The starting design is a nanobody of 122 residues that lies along a strand of its target, a pyridoxamine 5'-phosphate oxidase family protein from Actinomycetes, or possibly one domain of it. Nothing here is measured in a lab: every structure and every effect comes from computer prediction.

Target: MRHLATLTTLNTNGSPHVVPVGFTFDQPTLTARVITSGGSVKARNAAREGARAALCQVDGARWLTLSGQIRVLTDTEAVADAENRYARRYRIPKVNPQRVVLIMDVVKMMGRSA

Starting design: QVQLQESGGGLVQAGGSLRLSCAAAGRTFSLSKMGWFRQAPGKEREFVGTMLLDNGKTYYADSVKGRFIISRDNAKNTVYLQMNSLKPEDTAVYYCAALQDFDSDGFIELYWGQGTQVTVSS

Here is the predicted structure of the unmutated complex.
């Protein structure tokens, strides 16, 4: 089973919002993607100017944290690309007309392989 | 610890060339990749290109392919970005990035330089 990660975004008052998500990571471009519904708290938090976020995946003694600035894309091409990447890693996502993609421009990586 | 220092930025006329350098210092033998990103004011960060340090293989964004060439010094730990046929849309702060992969020490870490300004005038 492919492991989920936690996505931490910041609420308006600065408190953390933490939920499990699937994500994909394109290492050459240092870009992480999360597909989600546009009305969700994580999407609203990501839509604010200058929004920052972190993704942390844990698999036993192995872990990886990606952090950086996060933004929302709503255009059909960007969403379709993210859905295809998600399907390659997890499964074909259910149809969701409200789907958006959260794009993280990764600026910091931390992790351990074992 | 790795420290990266970019140099070679400046002002150049459209059609001209510049060569950027990124010198790495510290625990550099554990680095697996070095590469370049850029960001213009008000725009998202854009991948430019990267080099795998073990074999020298390079990858480029489509927007710069054929115009930009990444190379390295045989003395190692310095990579270059040769930028040819420059256009005004290449204007940006250029950042060097270096990756310490899991296989080096069992840890992964991403390092960035401070950036060097490239301005291409028409």
């Amino acid at each position: 089973m492919r492991h989920l990660a936690t996505l931490t975004t910041l609420n308006t008052n600065g408190s953390p919002h933490v939920v499990p998500v699937g994500f994909t990571f394109d290492q050459p471009t240092l870009t992480a993607r999360v597909i989600t519904s546009g009305g969700s708290v994580k999407a609203r938090n990501a839509a604010r100017e200058g929004a920052r976020a972190a993704l942390c995946q844990v698999d036993g003694a192995r872990w990886l944290t990606l952090s950086g600035q996060i933004r929302v894309l709503t255009d059909t091409e960007a969403v379709a690309d993210a859905e295809n990447r998600y399907a390659r890693r997890y499964r074909i996502p259910k149809v969701n007309p409200q789907r958006v993609v959260l794009i993280m421009d990764v600026v910091k990586m931390m992790g351990r392989s074992a | 610890q790795v420290q990266l220092q970019e140099s070679g930025g400046g002002l150049v006329q459209a059609g001209g060339s510049l060569r950027l350098s990124c010198a790495a210092a510290g625990r550099t033998f554990s680095l697996s990749k070095m590469g370049w990103f850029r960001q213009a004011p008000g725009k998202e960060r854009e991948f430019v290109g990267t080099m795998l340090l073990d074999n020298g293989k390079t990858y480029y964004a489509d927007s710069v392919k054929g115009r930009f060439i990444i190379s390295r010094d045989n003395a190692k730990n310095t990579v270059y970005l040769q930028m040819n046929s420059l256009k005004p849309e290449d204007t940006a702060v250029y950042y060097c990035a270096a990756l310490q992969d899991f296989d080096s020490d069992g840890f992964i870490e991403l390092y960035w330089g401070q950036g060097t300004q490239v301005t291409v005038s028409s």

Numbering runs sequentially along each chain, without an antibody scheme. The binder's CDR3 loop follows the target strand from V107 to R112 and reaches the loop residue S113. Binder G106, I108 and W112 form hydrogen bonds with target S113, G111 and V107, respectively. Binder L110 and W112 rest against target L30 and V107, while binder L99 touches target Q27 and M109. From the framework, F37 and F47 cover the target's P28 to L30, and E44 forms a salt bridge with target R71. Each round changes the incumbent, the best binder so far.

Would L110Y disrupt binding to the target?

Prediction: Yes, severely. Binder L110, in CDR3, nestles among target L30, V107 and M109. With tyrosine there, the complex cannot be placed reliably. A large ring with a polar tip is probably a poor fit for this greasy spot.

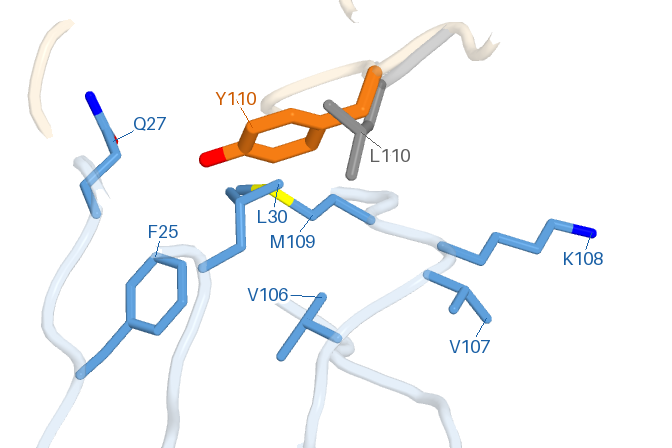
L110Y, laid onto the earlier pose near target L30, V107 and M109, with the old side chain gray, the new one orange and target residues blue. In every panel, a dashed line is a polar contact in that particular model; the text follows the consensus of the predictions, so the two can differ.

After F102N/L110M, does the binder hold the target more or less avidly?

Prediction: Far less avidly, it seems. In CDR3, F102 lies against target G111, R112 and S113, and asparagine gives up that broad aromatic surface. Methionine keeps position 110 hydrophobic but is longer and more flexible than leucine. No dependable pose emerges, and either change could be responsible.

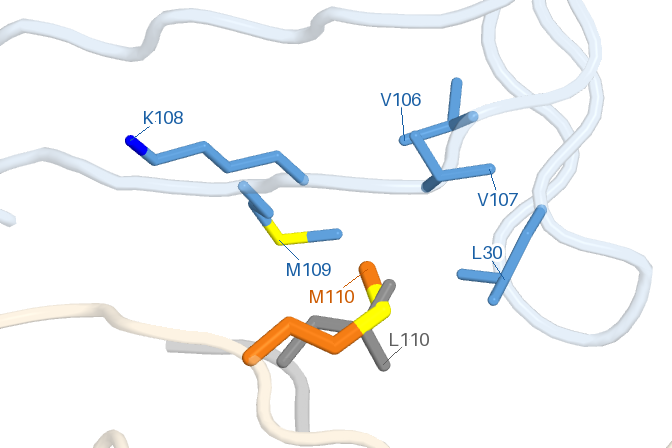
L110M beside target L30, V107 and M109.

Does F107H/I108S undermine what the incumbent already does well?

Prediction: Yes, badly. Binder F107 leans on target R112, and I108 covers target M109, M110 and G111 while pairing with the G111 backbone. The variant's placement is uncertain. Serine could still make a backbone bond, so lost hydrophobic cover is a plausible cause, though the histidine may contribute.

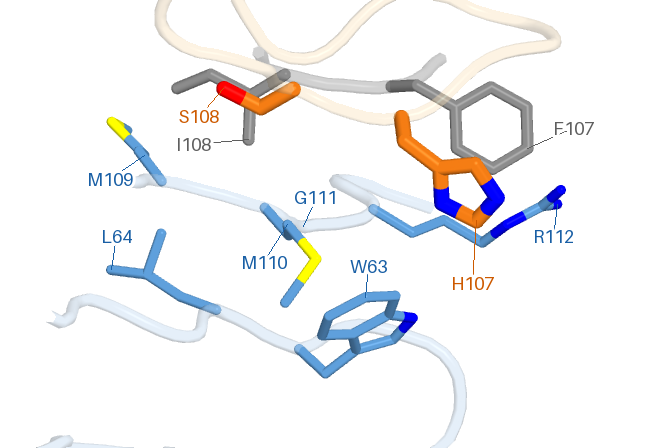
F107H/I108S near target L64, M109, M110, G111 and R112.

Does L99T bring about stronger binding than the incumbent's?

Prediction: No, binding weakens. Binder L99, early in CDR3, spans target Q27 and M109, whereas threonine keeps no consistent contact. Binder L110 picks up target K108, but I108 loses target M110. The shorter, more polar side chain seems unable to fill the space.

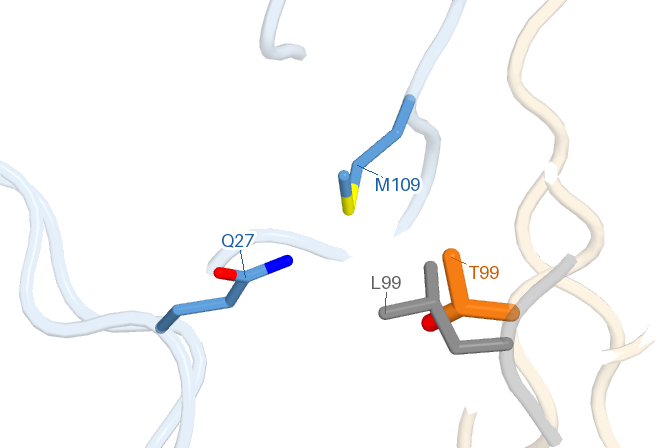
L99T with target Q27 and M109.

Would you rate G106Y/F107L as positive, negative or null for affinity?

Prediction: Negative, most likely. Tyrosine at 106 keeps glycine's backbone pairing with target S113, adds another hydrogen bond to it, and lies against S113 and A114. However, leucine at 107 only grazes target G111, where phenylalanine leaned on R112. Binder F102 also loses target R112 and S113, and I108 loses target M109. The losses along the strand may outweigh the gains at its end.

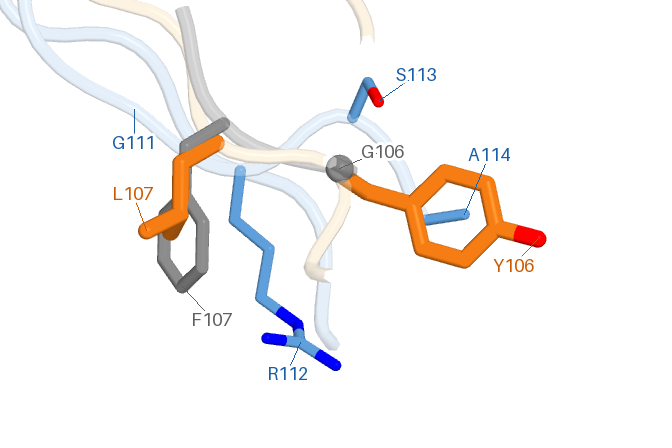
G106Y/F107L beside target G111, R112, S113 and A114.

Is L99P/F102Y an improvement on the incumbent?

Prediction: No, a long step backward. The binder finds no convincing position. Proline removes leucine's reach toward target Q27 and M109 and constrains the backbone, while tyrosine adds a hydroxyl to the ring facing target G111 to S113. Proline looks the harsher change, but the pair does not separate them.

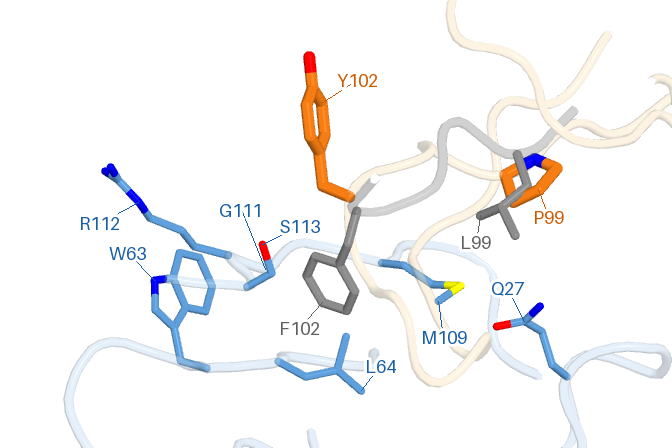
L99P/F102Y, laid onto the earlier pose near target Q27, M109, G111, R112 and S113.

Would L99Y disrupt binding to the target?

Prediction: Yes, binding suffers. With tyrosine in place of the leucine between target Q27 and M109, the pose becomes too uncertain to read contacts from. Since both a smaller and a larger polar-tipped residue do worse, this position seems to prefer a medium aliphatic side chain.

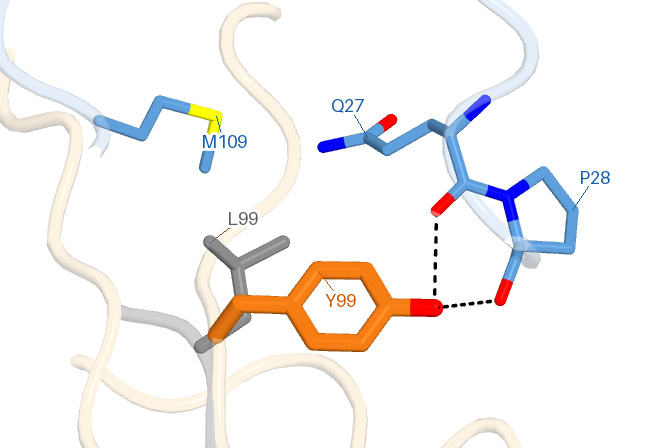
L99Y near target Q27, P28 and M109.

After L110P, is the target bound more or less avidly?

Prediction: Much less avidly, it seems, and without a trustworthy pose. Proline cannot reproduce leucine's fit against target L30, V107 and M109. It also lacks a backbone NH and tends to break strands, a likely liability where the binder runs alongside one.

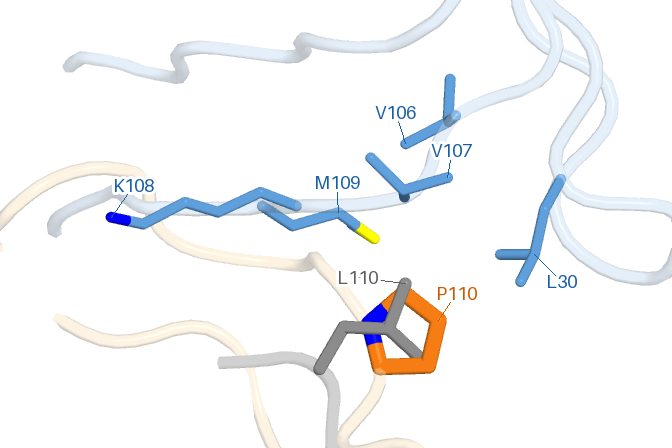
L110P, laid onto the earlier pose beside target L30, V107 and M109.

Does K33L undermine the incumbent's grip?

Prediction: No, it builds on it. Lysine 33, in CDR1, only brushes target Q27, whereas leucine settles against it. Binder T50 gains a hydrogen bond to the backbone of target P28, binder Y59 meets that proline, and L110 pairs backbones with target M109. Framework E44 and R45 give up some contacts with target R71, L30 and D105. An uncharged side chain probably lets this face sit more snugly on the target's short helix at Q27 to T29. K33L joins the incumbent.

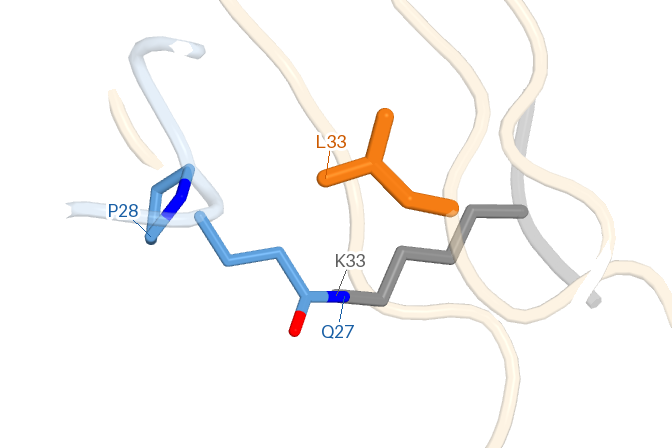
K33L beside target Q27 and P28.

Does S32A/L110Y bring about stronger binding?

Prediction: No, binding weakens sharply and the pose is unreliable. Binder S32, in CDR1, has only a glancing contact with target Q27, while L110 sits on target L30 and V107 and pairs with M109. L110Y alone was already very damaging, so it is the likelier cause, and the effect of alanine stays unknown.

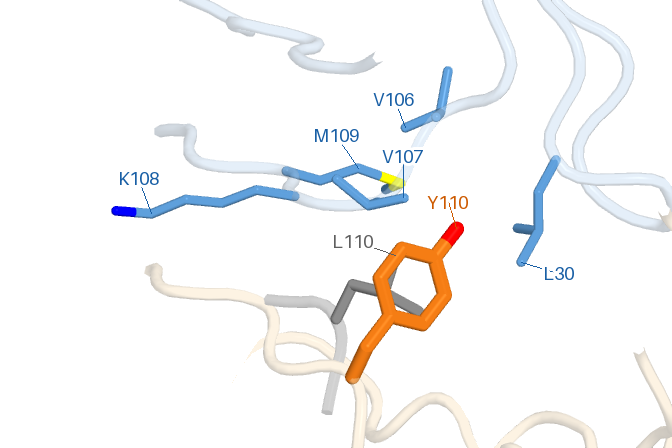
L110Y near target L30, V107, K108 and M109.

Is D101E/G106H positive, negative or null for affinity?

Prediction: Positive, most likely. In CDR3, D101 has no lasting target contact, but glutamate, one carbon longer, reaches target Q27 with a hydrogen bond. Histidine at 106 keeps the backbone pairing with target S113, adds a second bond and rests against S113 and A114. Binder I108 gains target L64, while F102 loses target S113. Tyrosine made the same contacts at 106 in a pair that did worse, so those contacts alone do not explain the gain. Both changes are carried forward, with neither isolated.

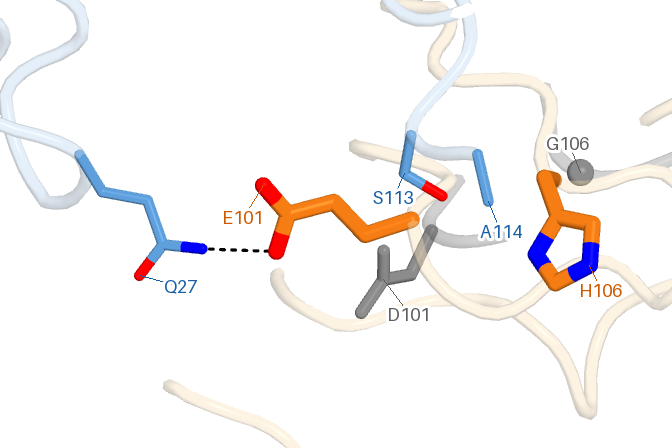
D101E/G106H with target Q27, S113 and A114.

Could you tell whether Y59K/D105N improves on the incumbent?

Prediction: It does not; it falls far behind. The binder adopts a different pose. In CDR2, Y59 rests on target P28, but lysine meets target L30 instead. In CDR3, D105 bonds through its backbone to target R112, but asparagine ends up against target H3. Losing the ring on proline, or making the binder more positive near a target arginine, could each unsettle the original arrangement.

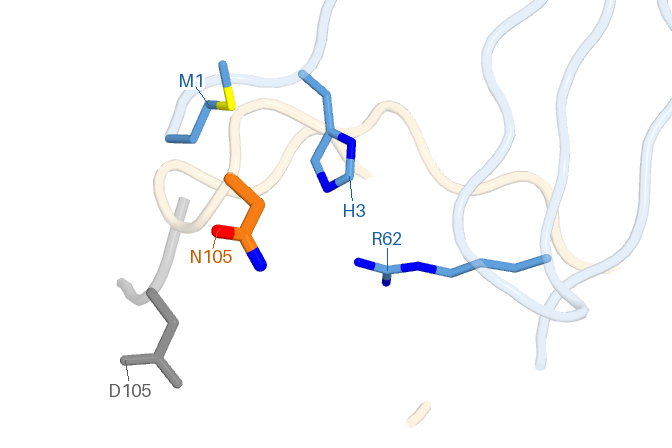
D105N, with the old binder laid onto the new pose, near target M1, H3 and R62.

Would Y59N/E101S disrupt binding?

Prediction: Yes, heavily. Asparagine at 59 still touches target P28, though it offers less surface than tyrosine. Serine at 101 loses glutamate's hydrogen bond to target Q27, and a bond from binder S32 to Q27 goes too. Both changes appear to loosen the hold on the same helix, and their shares cannot be told apart.

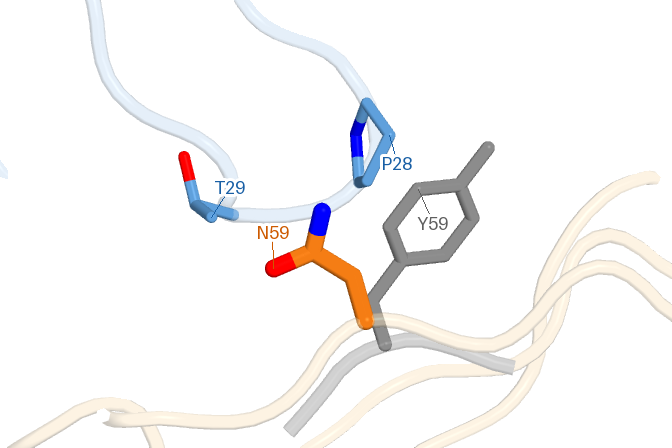
Y59N beside target P28 and T29.

After L52Y/F107L, does the binder bind more or less avidly?

Prediction: More avidly, it seems. Leucine 52, in CDR2, hardly reaches target Q27, whereas tyrosine hydrogen-bonds to it and lies against both Q27 and P28. Position 107 is marginal before and after, skimming target G111 and R112 as phenylalanine and only G111 as leucine. Binder F37 gains target T29, while S32 loses its bond to target Q27 and E44 leaves target Q69. The contacts point toward the tyrosine, whose ring and hydroxyl suit a proline beside a glutamine, but no variant tests it alone. Both changes enter the incumbent.

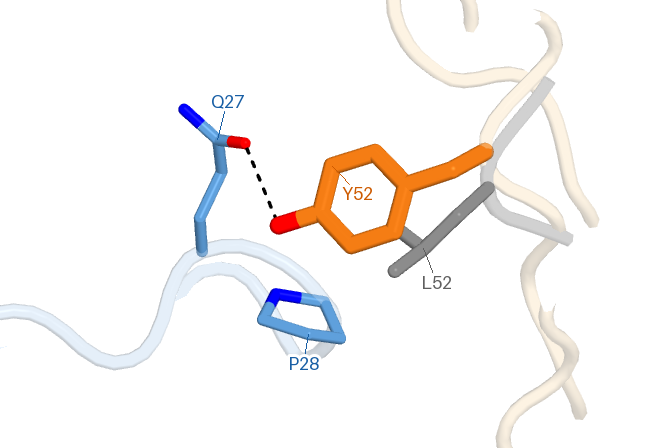
L52Y against target Q27 and P28.

Does L99I undermine what the incumbent does well?

Prediction: No, it keeps pace. Isoleucine touches target Q27 and M109 just as leucine does, consistent with a need for a medium aliphatic side chain. Binder L110 gains target K108, while L33 and E101 lose their contacts with target Q27. With no clear advantage, the incumbent keeps leucine.

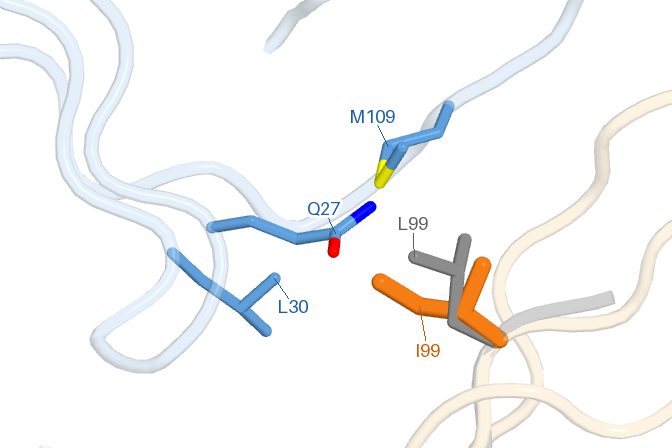
L99I near target Q27, L30 and M109.

Does L99D/L110M give stronger binding than the incumbent's?

Prediction: No, far weaker binding, with no credible pose. Aspartate puts a charge where leucine covers target Q27 and M109, and methionine alters the fit against target L30, V107 and M109. Burying a charge is probably costly, but methionine at 110 has also appeared in another poor pair, so neither is cleared.

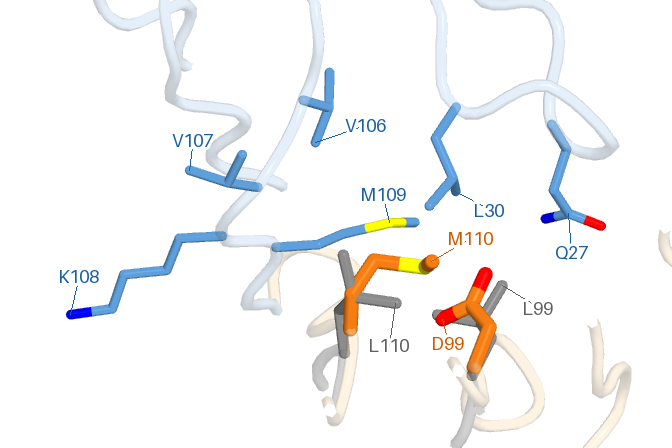
L99D/L110M, laid onto the earlier pose near target Q27, L30, V107 and M109.

How would you rate H106N/L110F for affinity: positive, negative or null?

Prediction: Strongly negative, most likely. Binder H106 bonds to target S113 and touches A114, while L110 fills the patch at target L30, V107 and M109. The variant cannot be positioned with confidence. Phenylalanine may crowd that patch, as tyrosine seems to, though the loss of histidine could also matter.

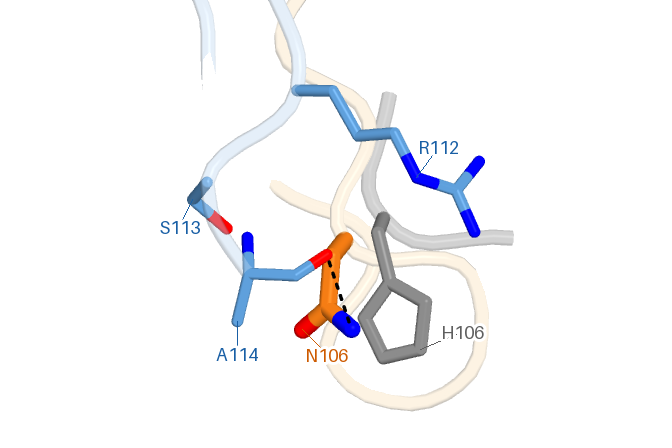
H106N beside target R112, S113 and A114.

The best design overall carries K33L, L52Y, D101E, G106H and F107L. It is predicted to bind far better than the start, and its modelled interface is confident.

Final design: QVQLQESGGGLVQAGGSLRLSCAAAGRTFSLSLMGWFRQAPGKEREFVGTMYLDNGKTYYADSVKGRFIISRDNAKNTVYLQMNSLKPEDTAVYYCAALQEFDSDHLIELYWGQGTQVTVSS

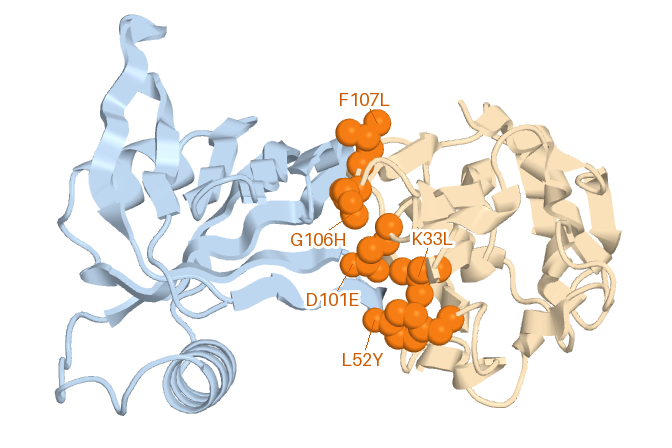
The whole final complex, with the target pale blue, the binder pale orange and the side chains that differ from the start as orange spheres.

The predictions favor a binder that pairs with the target's strand and covers the hydrophobic surface beside it. Binder W112, L110, I108 and H106 supply hydrogen bonds to target V107, M109, G111 and S113. Leucine is favored at 110, where every variant with a replacement does far worse, although only tyrosine and proline are tested alone. Position 99 takes leucine or isoleucine, and the hydrophobic I108 is worth keeping.

At the target's Q27 to T29 helix, the predictions favor close packing with well-placed hydrogen bonds: leucine at binder 33, aromatic rings at 52 and 59 against target P28, and a glutamate at 101 long enough to reach target Q27, with framework F37 and F47 covering target T29. Support for positions 52, 59, 101, 106 and 108 comes from paired changes and is less certain. The things to avoid are bulky rings or proline at 99 and 110, small polar or charged residues in the hydrophobic center, and changes that thin the cover over target Q27 and P28.